# Shaping a minibinder against peptidyl-tRNA hydrolase

A phenylalanine ends the target chain, and its ring lies beside a helix and a strand at the site studied here. The target is a peptidyl-tRNA hydrolase from Neocallimastigaceae, possibly one domain of it, and the binder has 65 residues. Every complex is a computed model, and every binding outcome is a prediction drawn from it, not a measurement.

Target: MEISLQSIVLFSVLTFTISYFAFNGTSNKKEINSNEEVIIKSKASKLNIVIRGDAKIDKQRLIKLATQSTLAAIDTASQYNPQVYRRWSREGQPKVTLKCPDENEMNNLIKSAKKYKVHVQSINDKTTNKPLILAVGPDYQDKVNMITGHLKLF

Starting binder: NPVNFGGLSPERQEEIFRAADMPYDEIVALVRRRREAAGIPQDEDSPPPTIEELVDVVMAYRAAQ

Backbone model:
């Protein structure tokens, strides 16, 4: 039904809040005062798309949100991490989808990304303003794994 | 915490919103065509597209526009 699709587009507002984490300008550098060094063993890079498993997101909406988070992450990386972005893109933009069980774990991931200096982009639920999807990277897989390596595949 | 569209113009945000709006059945069909082009036959028993495959074909379709 075309009318219901148009309604979804008009009010397809998940409040998606595309947000920079930690490294948006110099104003974020004080949030990283407890940083830990990550040994980069490989230049391989990936983008991890973390999805709240406790959210009941239908397939159509999920792909839309995952794509939007990917596009936002590309904009961030191309501007603020261009060497890694170019390598990731040259390698075929490798992506992994992961399951996050709840909001508390999502908040822990955001804090961890700040700690390891990895950019994130979140899309938040319009009603609750809480993250539904978190794009982590693209960045070196060694850094991304420190943040998300404990999560199961979606 | 303020809602952070950091570094993205309102125009760019709107482009991202519009670019991801494709019918699911069309996205699935693109994944199956990409698999066939890569030499992987598609039938009723073929695995459903992964989220990564679905995102990849939407990204490619957008880039071709």
């Amino acid at each position: 039904m075309e009318i219901s699709l148009q309604s979804i587009v008009l009010f397809s507002v998940l409040t998606f809040t595309i947000s920079y984490f930690a490294f948006n300008g110099t104003s974020n550098k004080k949030e990283i005062n407890s940083n830990e060094e990550v040994i980069i063993k490989s230049k391989a890079s990936k983008l991890n798309i973390v999805i709240r498993g406790d959210a009941k997101i239908d397939k159509q909406r999920l792909i839309k949100l995952a794509t939007q988070s990917t596009l936002a992450a590309i904009d961030t990386a191309s501007q603020y991490n261009p060497q890694v972005y170019r390598r990731w893109s040259r390698e075929g933009q490798p992506k992994v989808t992961l399951k996050c069980p709840d909001e508390n774990e999502m908040n822990n991931l955001i804090k961890s990304a700040k700690k390891y200096k990895v950019h994130v982009q979140s899309i938040n639920d319009k009603t609750t303003n809480k993250p539904l999807i978190l794009a982590v990277g693209p960045d070196y897989q060694d850094k991304v794994n420190m943040i998300t390596g404990h999560l199961k595949l979606f | 915490n303020p809602v952070n569209f950091g570094g993205l113009s309102p125009e760019r945000q709107e482009e991202i919103f519009r670019a991801a709006d494709m019918p699911y059945d069309e996205i699935v069909a693109l994944v199956r065509r990409r698999r066939e082009a890569a030499g992987i036959p598609q039938d009723e028993d073929s695995p459903p597209p992964t989220i990564e495959e679905l995102v990849d074909v939407v990204m490619a379709y957008r880039a071709a526009q």

The binder has an opening loop and three helices, with the first and third lying against the target helix that spans Lys59 to Asp75. Each step alters the running best and is compared with it. Substituted residues always belong to the binder, and the partners they touch belong to the target.

## Step 1: I16F + D56G

Ile16, in helix 1, rests on Gln68 and Leu71, while Asp56, in helix 3, forms a salt bridge with Lys95. Predicted binding is essentially unchanged, so the starting design stays. In a shifted pose, Phe16 reaches Leu71, Ala72 and Asp75, and Gly56 has no partner. Either the salt bridge matters little or the ring offsets its loss.

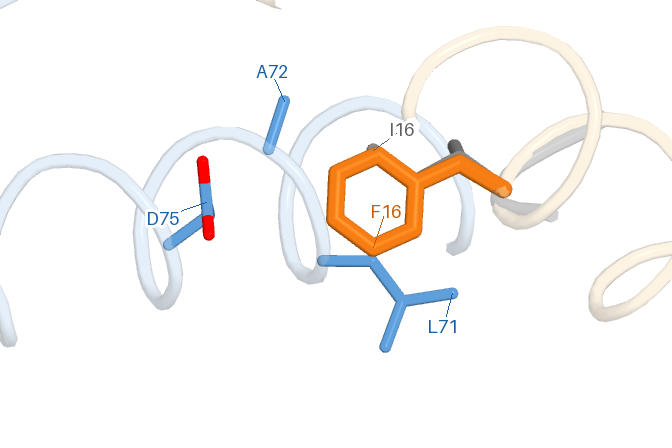
I16F near target Leu71, Ala72 and Asp75, with the old side chain gray, the new one orange and target residues blue. Each close-up shows one of several predicted models, with close polar atoms joined by dashes; the text goes by what most predictions agree on, which may be fewer bonds.

## Step 2: N1M + V3D + F5L

In the opening loop, Asn1 has no steady partner, Val3 grazes Thr17, and Phe5 grazes Phe16 and Thr17. Computed binding goes up sharply, making this the running best. The pose shifts, and Leu5 pairs backbone to backbone with Ser122 while lying against Ile123. Binder Pro2 gains Ile110 and Ser122, and binder Asn4 hydrogen-bonds to the Asn124 backbone. Docking along this strand edge probably explains the gain, though no single substitution can be credited.

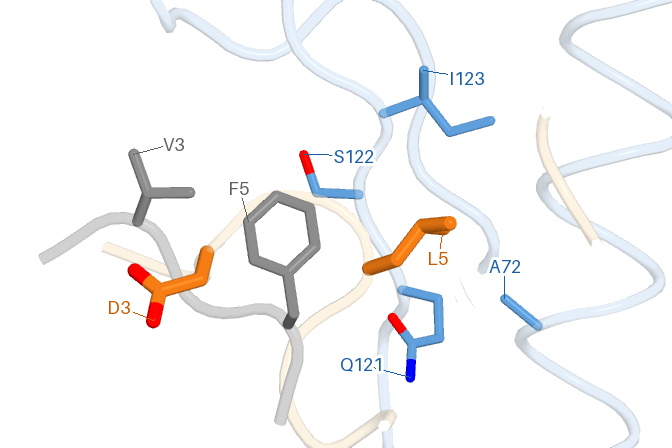
F5L and V3D with target Ala72, Gln121, Ser122 and Ile123.

## Step 3: F17M + E52D + V58T

The Phe17 backbone hydrogen-bonds to Gln68. In helix 3, Glu52 leans on Lys95 and Thr97 and hydrogen-bonds to the latter, while Val58 touches Thr67. The variant is predicted to bind far more weakly and is dropped. Met17 and Thr58 keep those partners, but Asp52 retains only the hydrogen bonds. Its shorter reach may contribute, as may lost loop contacts with Ile110 and Asn124.

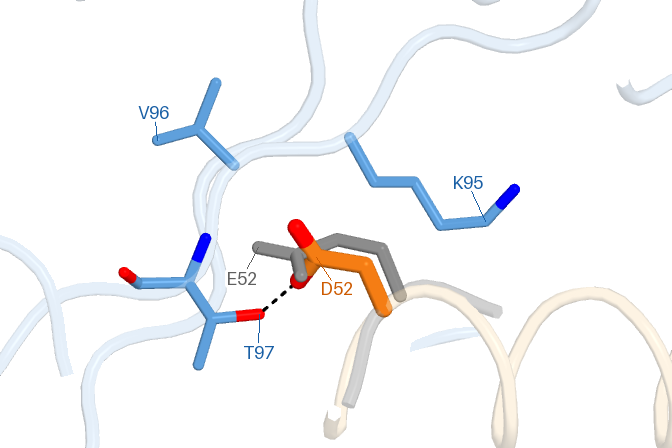
E52D with target Lys95, Val96 and Thr97.

## Step 4: G6E + V58I

Gly6, in the opening loop, makes a backbone hydrogen bond to Gln121, and Val58 sits against Thr67. Predicted binding is much weaker, and neither substitution is kept. Ile58 still meets Thr67, but the pose shifts and Glu6 has no steady partner. The loop also loses contacts with Ile110, Ser122 and Asn124, a possible cause that cannot be pinned on either substitution.

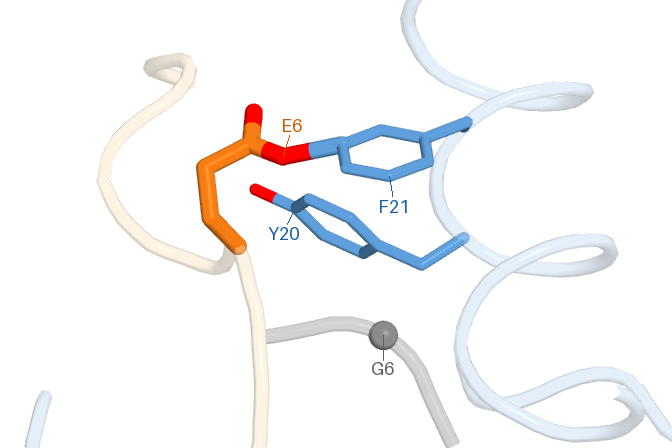
G6E with target Tyr20 and Phe21.

## Step 5: P2L + D56Y

Pro2 nestles against Ile110 and Ser122, and Asp56 pairs with Lys95. Together the substitutions are predicted to weaken binding greatly, so the running best stands. Leu2 trades its packing for a backbone hydrogen bond to Asn124, and Tyr56 finds no partner. Since step 1 tolerated losing the salt bridge, suspicion falls on losing the rigid proline, although the bulky tyrosine could also matter.

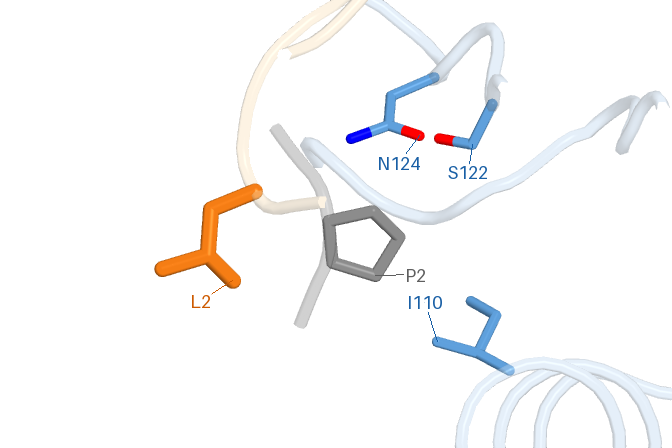
P2L with target Ile110, Ser122 and Asn124.

## Step 6: R33H + A64Q

Neither Arg33 in helix 2 nor Ala64 in helix 3 has a steady partner. Computed binding goes down, and the pair is discarded. The new residues make no lasting contact either, though the pose shifts and binder Glu52 gains Val96. The contacts do not explain this result.

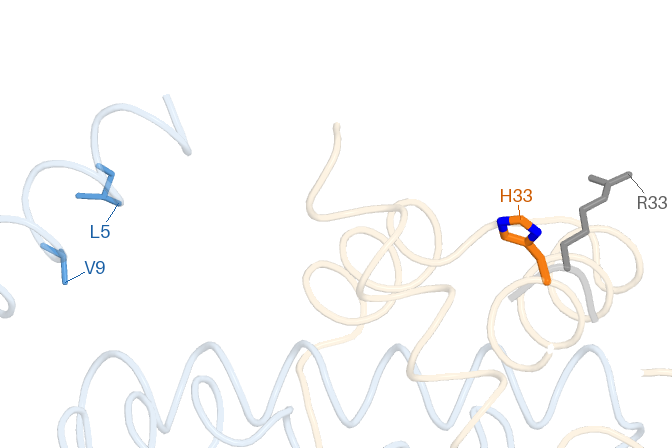
R33H with target Leu5 and Val9.

## Step 7: L5F + G6E

Leu5 holds Ser122 and Ile123, and the Gly6 backbone binds Gln121. This design is predicted to bind more weakly and is set aside. Glu6 keeps the hydrogen bond, while Phe5 spreads over Gln68, Ala72, Gln121 and Ile123 but loses the backbone pairing. Binder Pro2 also loses its packing, suggesting that the ring pulls the loop out of register.

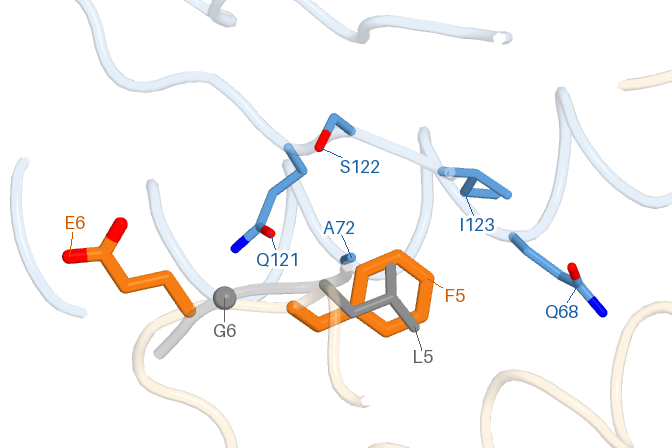
L5F and G6E with target Gln68, Ala72, Gln121, Ser122 and Ile123.

## Step 8: G6E + I27A

Gly6 hydrogen-bonds to Gln121, and Ile27, in helix 2, only brushes Ile63. Predicted binding is stronger, and both substitutions are carried forward. Neither new residue has a steady partner. The pose shifts, with binder Met1 reaching Tyr80 and His119 and binder Asn4 bonding to Gln121, while binder Pro2 loses its packing. The benefit seems indirect, and steps 4 and 7 show that the outcome with G6E depends on what accompanies it.

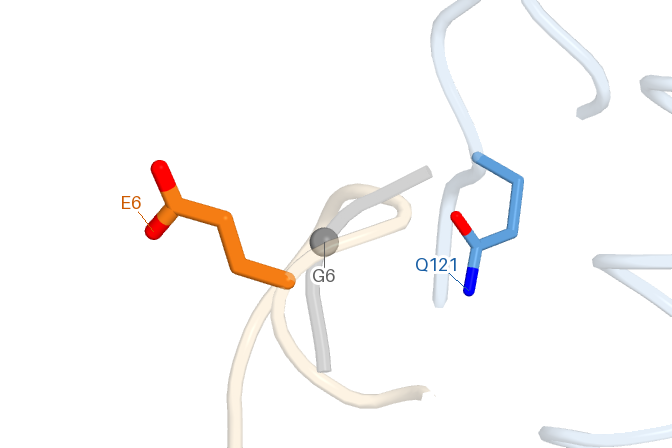
G6E with target Gln121.

## Step 9: A20L + M59Q

Ala20, in helix 1, fits against Lys64, Thr67 and Gln68, while Met59, in helix 3, covers Thr70, Leu71 and Ile74. Computed binding goes down steeply, leaving the running best in place. In a shifted pose, Leu20 merely skims Leu71 and Gln59 hydrogen-bonds to Gln93. Leucine is probably too large for alanine's niche, and glutamine abandons a largely nonpolar patch.

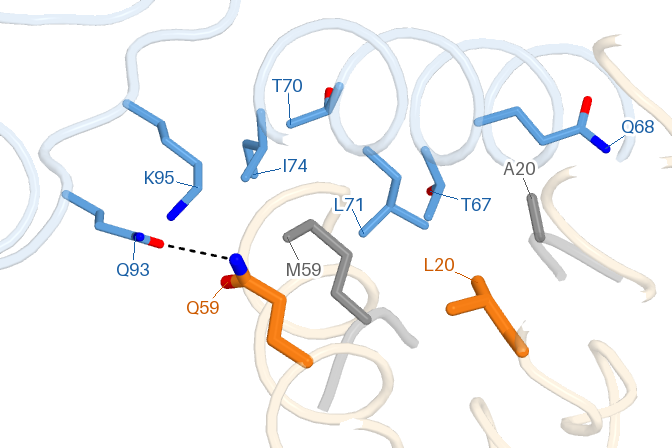
M59Q and A20L with target Thr67, Gln68, Thr70, Leu71, Ile74, Gln93 and Lys95.

## Step 10: D3G + P23I

Asp3 now forms a salt bridge with Lys114, and Pro23, just before helix 2, lightly touches Gln60. The pair is predicted to weaken binding severely and is not kept. The binder adopts a different pose, with Gly3 unpartnered and Ile23 grazing Gln68. Losing a charge pair and loosening two loops could both contribute.

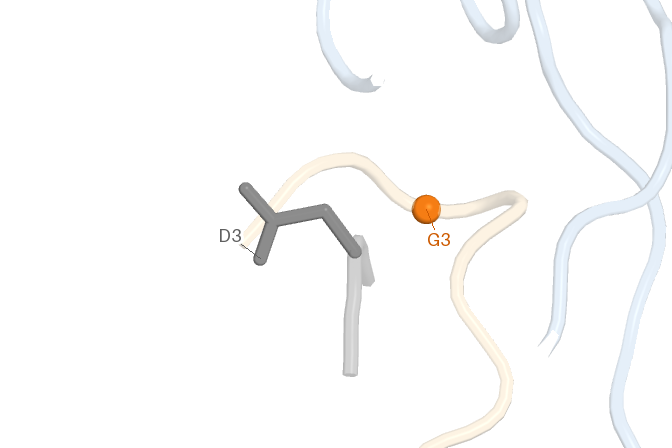
D3G, with no target residue close enough to draw.

## Step 11: L5S + L8T + I51D

Leu5 engages Gln121 and Ile123, and its loop neighbor Leu8 rests on Ala72. Ile51, in helix 3, sits among Leu62, Ile63, Thr97 and Phe154. Predicted binding is far weaker, so all three are dropped. The pose shifts, the replacements make only glancing contacts, and binder Glu52 loses its bond to the Thr97 backbone. Stripping away nonpolar anchors and bringing a charge to a greasy pocket are both likely costly.

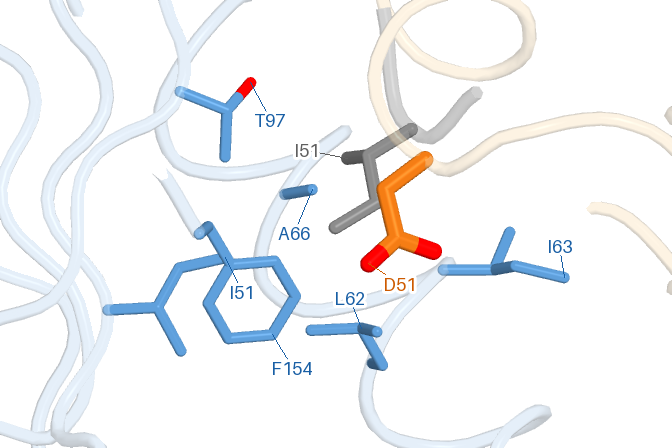
I51D with target Leu62, Ile63, Ala66, Thr97 and Phe154.

## Step 12: N4Y + Y24D

The Asn4 backbone binds Gln121. Tyr24, in helix 2, lies across Lys59, Gln60 and Ile63, with a backbone hydrogen bond to Gln60. The variant is predicted to bind much more weakly and goes no further. As the pose shifts, Tyr4 pairs with the Asn124 backbone, but Asp24 hardly reaches Gln60 or Ile63. A small, charged group probably cannot replace the ring's broad surface.

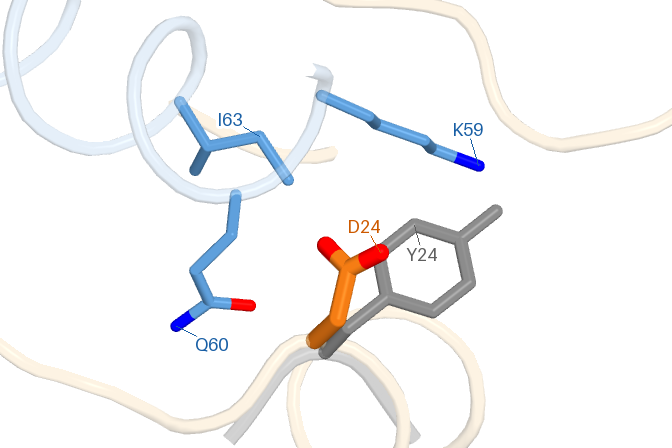
Y24D with target Lys59, Gln60 and Ile63.

## Step 13: A20L + Y24W

Ala20 sits close against Lys64, Thr67 and Gln68, and Tyr24 spans Lys59, Gln60 and Ile63. Computed binding goes down, and the running best is retained. Trp24 preserves most of tyrosine's contacts, whereas Leu20 has no steady partner. As in step 9, position 20 appears to need a small residue, though it is not tested alone.

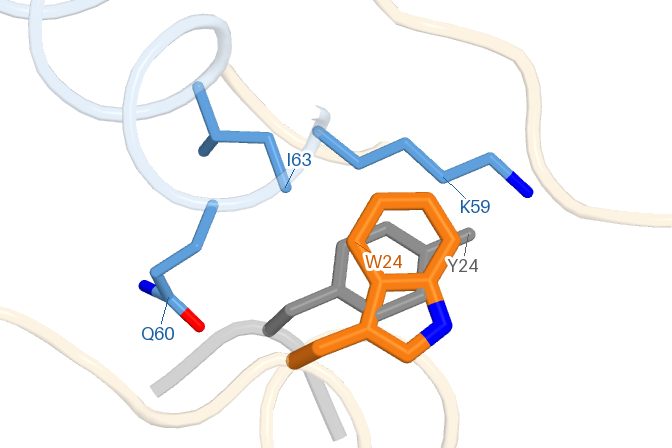
Y24W with target Lys59, Gln60 and Ile63.

## Step 14: F17S + V58I

Phe17, in helix 1, leans on Gln68, and Val58 touches Thr67. These substitutions are predicted to strengthen binding greatly, giving a new running best. Ser17 hydrogen-bonds to Lys64, and the longer Ile58 reaches Ile63 as well as Thr67. Binder Pro2 regains Ile110 and Ser122 as binder Met1 leaves Tyr80 and His119. Both new side chains seem to suit their surroundings, but V58I also featured in the loss at step 4, so the credit stays with the pair.

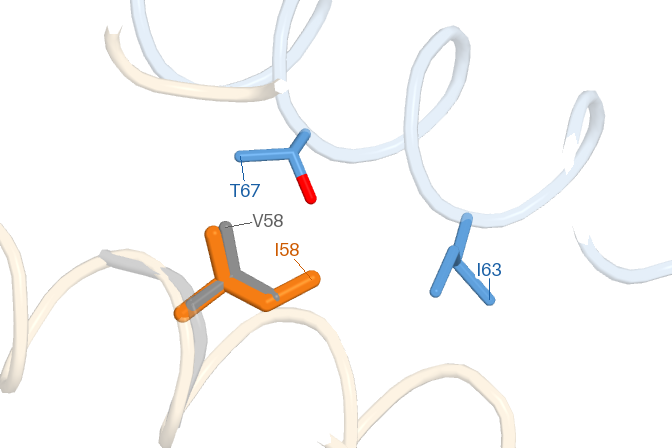
V58I with target Ile63 and Thr67.

## Step 15: P23I + L54F + I58Q

Pro23 brushes Gln60. In helix 3, Leu54 contacts Ile63, and Ile58 contacts Ile63 and Thr67. Predicted binding is much weaker, and the set is discarded. In a shifted pose, Ile23 meets Thr67 and Phe54 keeps Ile63, but Gln58 only skims Thr15 and Phe16. Binder Ser17 also loses its hydrogen bond. A polar residue at 58 may unseat the packing between helices.

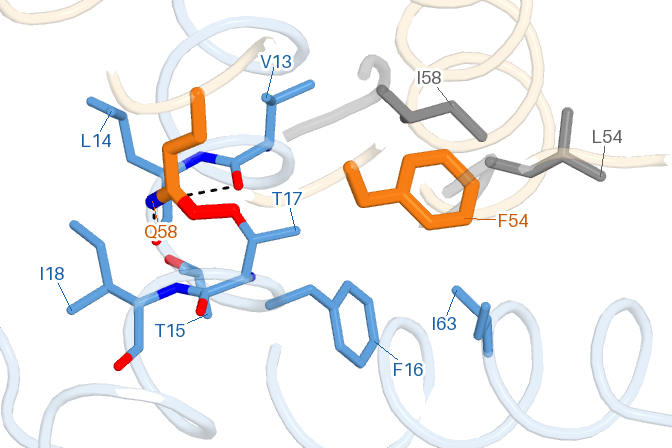
I58Q and L54F with target Ile63 and the stretch from Val13 to Ile18.

## Step 16: I51S + M59Q

Ile51 lies against Leu62, Thr97 and Phe154, and Met59 against Thr70 and Leu71. The design is predicted to bind more weakly and is not adopted. The pose shifts, Ser51 keeps only Thr97, and Gln59 hydrogen-bonds to Gln93 and Lys95. These polar contacts apparently fail to repay the lost nonpolar burial.

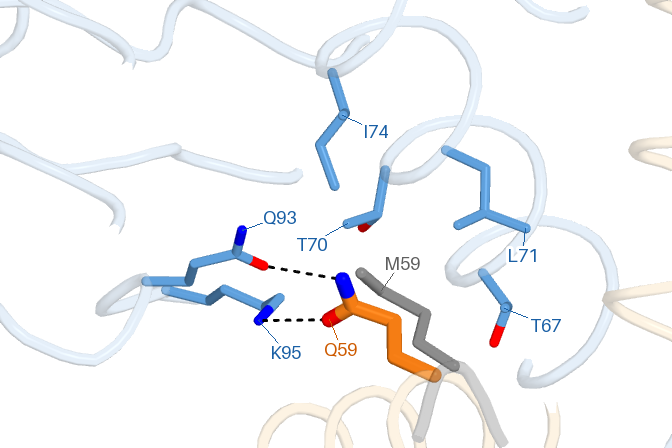
M59Q with target Thr67, Thr70, Leu71, Ile74, Gln93 and Lys95.

## Step 17: L5H + A19S + P23F

Leu5 holds Ser122 and Ile123, Ala19 in helix 1 grazes Leu71, and Pro23 grazes Gln60. Computed binding goes down markedly, so the running best stands. The pose shifts, and none of the replacements has a steady partner. Leu5 had the most to lose, making its departure from the strand the likeliest cause.

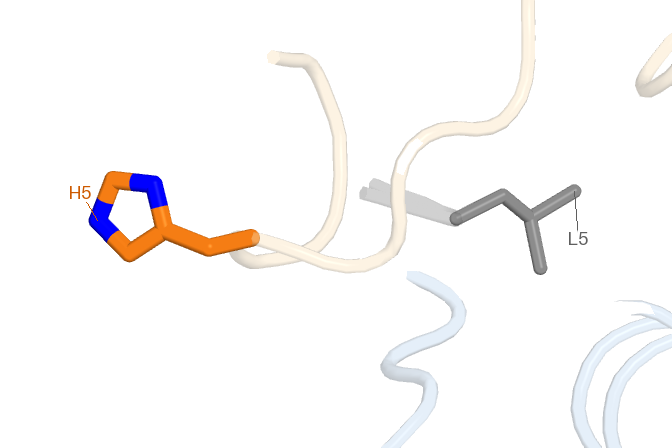
L5H, with no target residue close enough to draw.

## Step 18: A19G + D21Q + Y24M

Ala19 brushes Leu71, Asp21 in the following loop rests on Lys64, and Tyr24 covers Lys59, Gln60 and Ile63. The combination is predicted to weaken binding substantially and is dropped. In a shifted pose, Gly19 has no partner, while Gln21 and Met24 touch the target only faintly. Losing the ring probably matters, and glycine may also loosen helix 1.

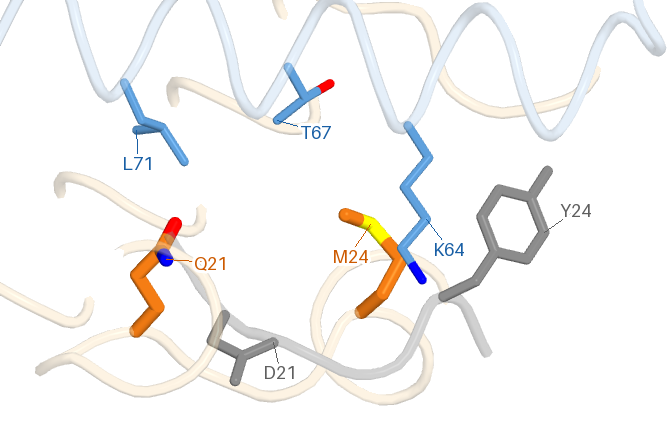
Y24M and D21Q with target Lys64, Thr67 and Leu71.

## What the target wants

The overall best comes from step 14 and carries N1M + V3D + F5L + G6E + F17S + I27A + V58I. It is predicted to bind far more tightly than the starting design, with a confidently modeled interface.

Final binder: MPDNLEGLSPERQEEISRAADMPYDEAVALVRRRREAAGIPQDEDSPPPTIEELVDVIMAYRAAQ

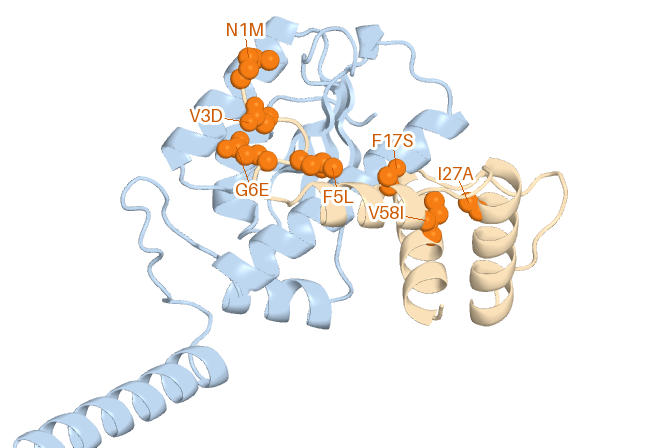
The final complex, with the target pale blue, the binder pale orange and side chains that differ from the start as orange spheres.

The predictions favor an opening loop laid along the target strand from Gln121 to Asn124, with binder Pro2 against Ile110 and binder Leu5 against Ile123. Along the target helix, they favor a small polar residue at binder position 17, alanine at 20 and an aromatic ring at 24, with binder Arg12 pairing with Asp75.

In helix 3, the favored side chains are nonpolar at 51, 54, 55, 58 and 59, with Ile51 beside the target's terminal Phe154 and Glu52 hydrogen-bonding to Thr97. The models argue against polar residues at 5, 51, 58 or 59, bulk at 20, and replacing Pro2 or Pro23. Because the substitutions always came in groups, each preference remains an inference.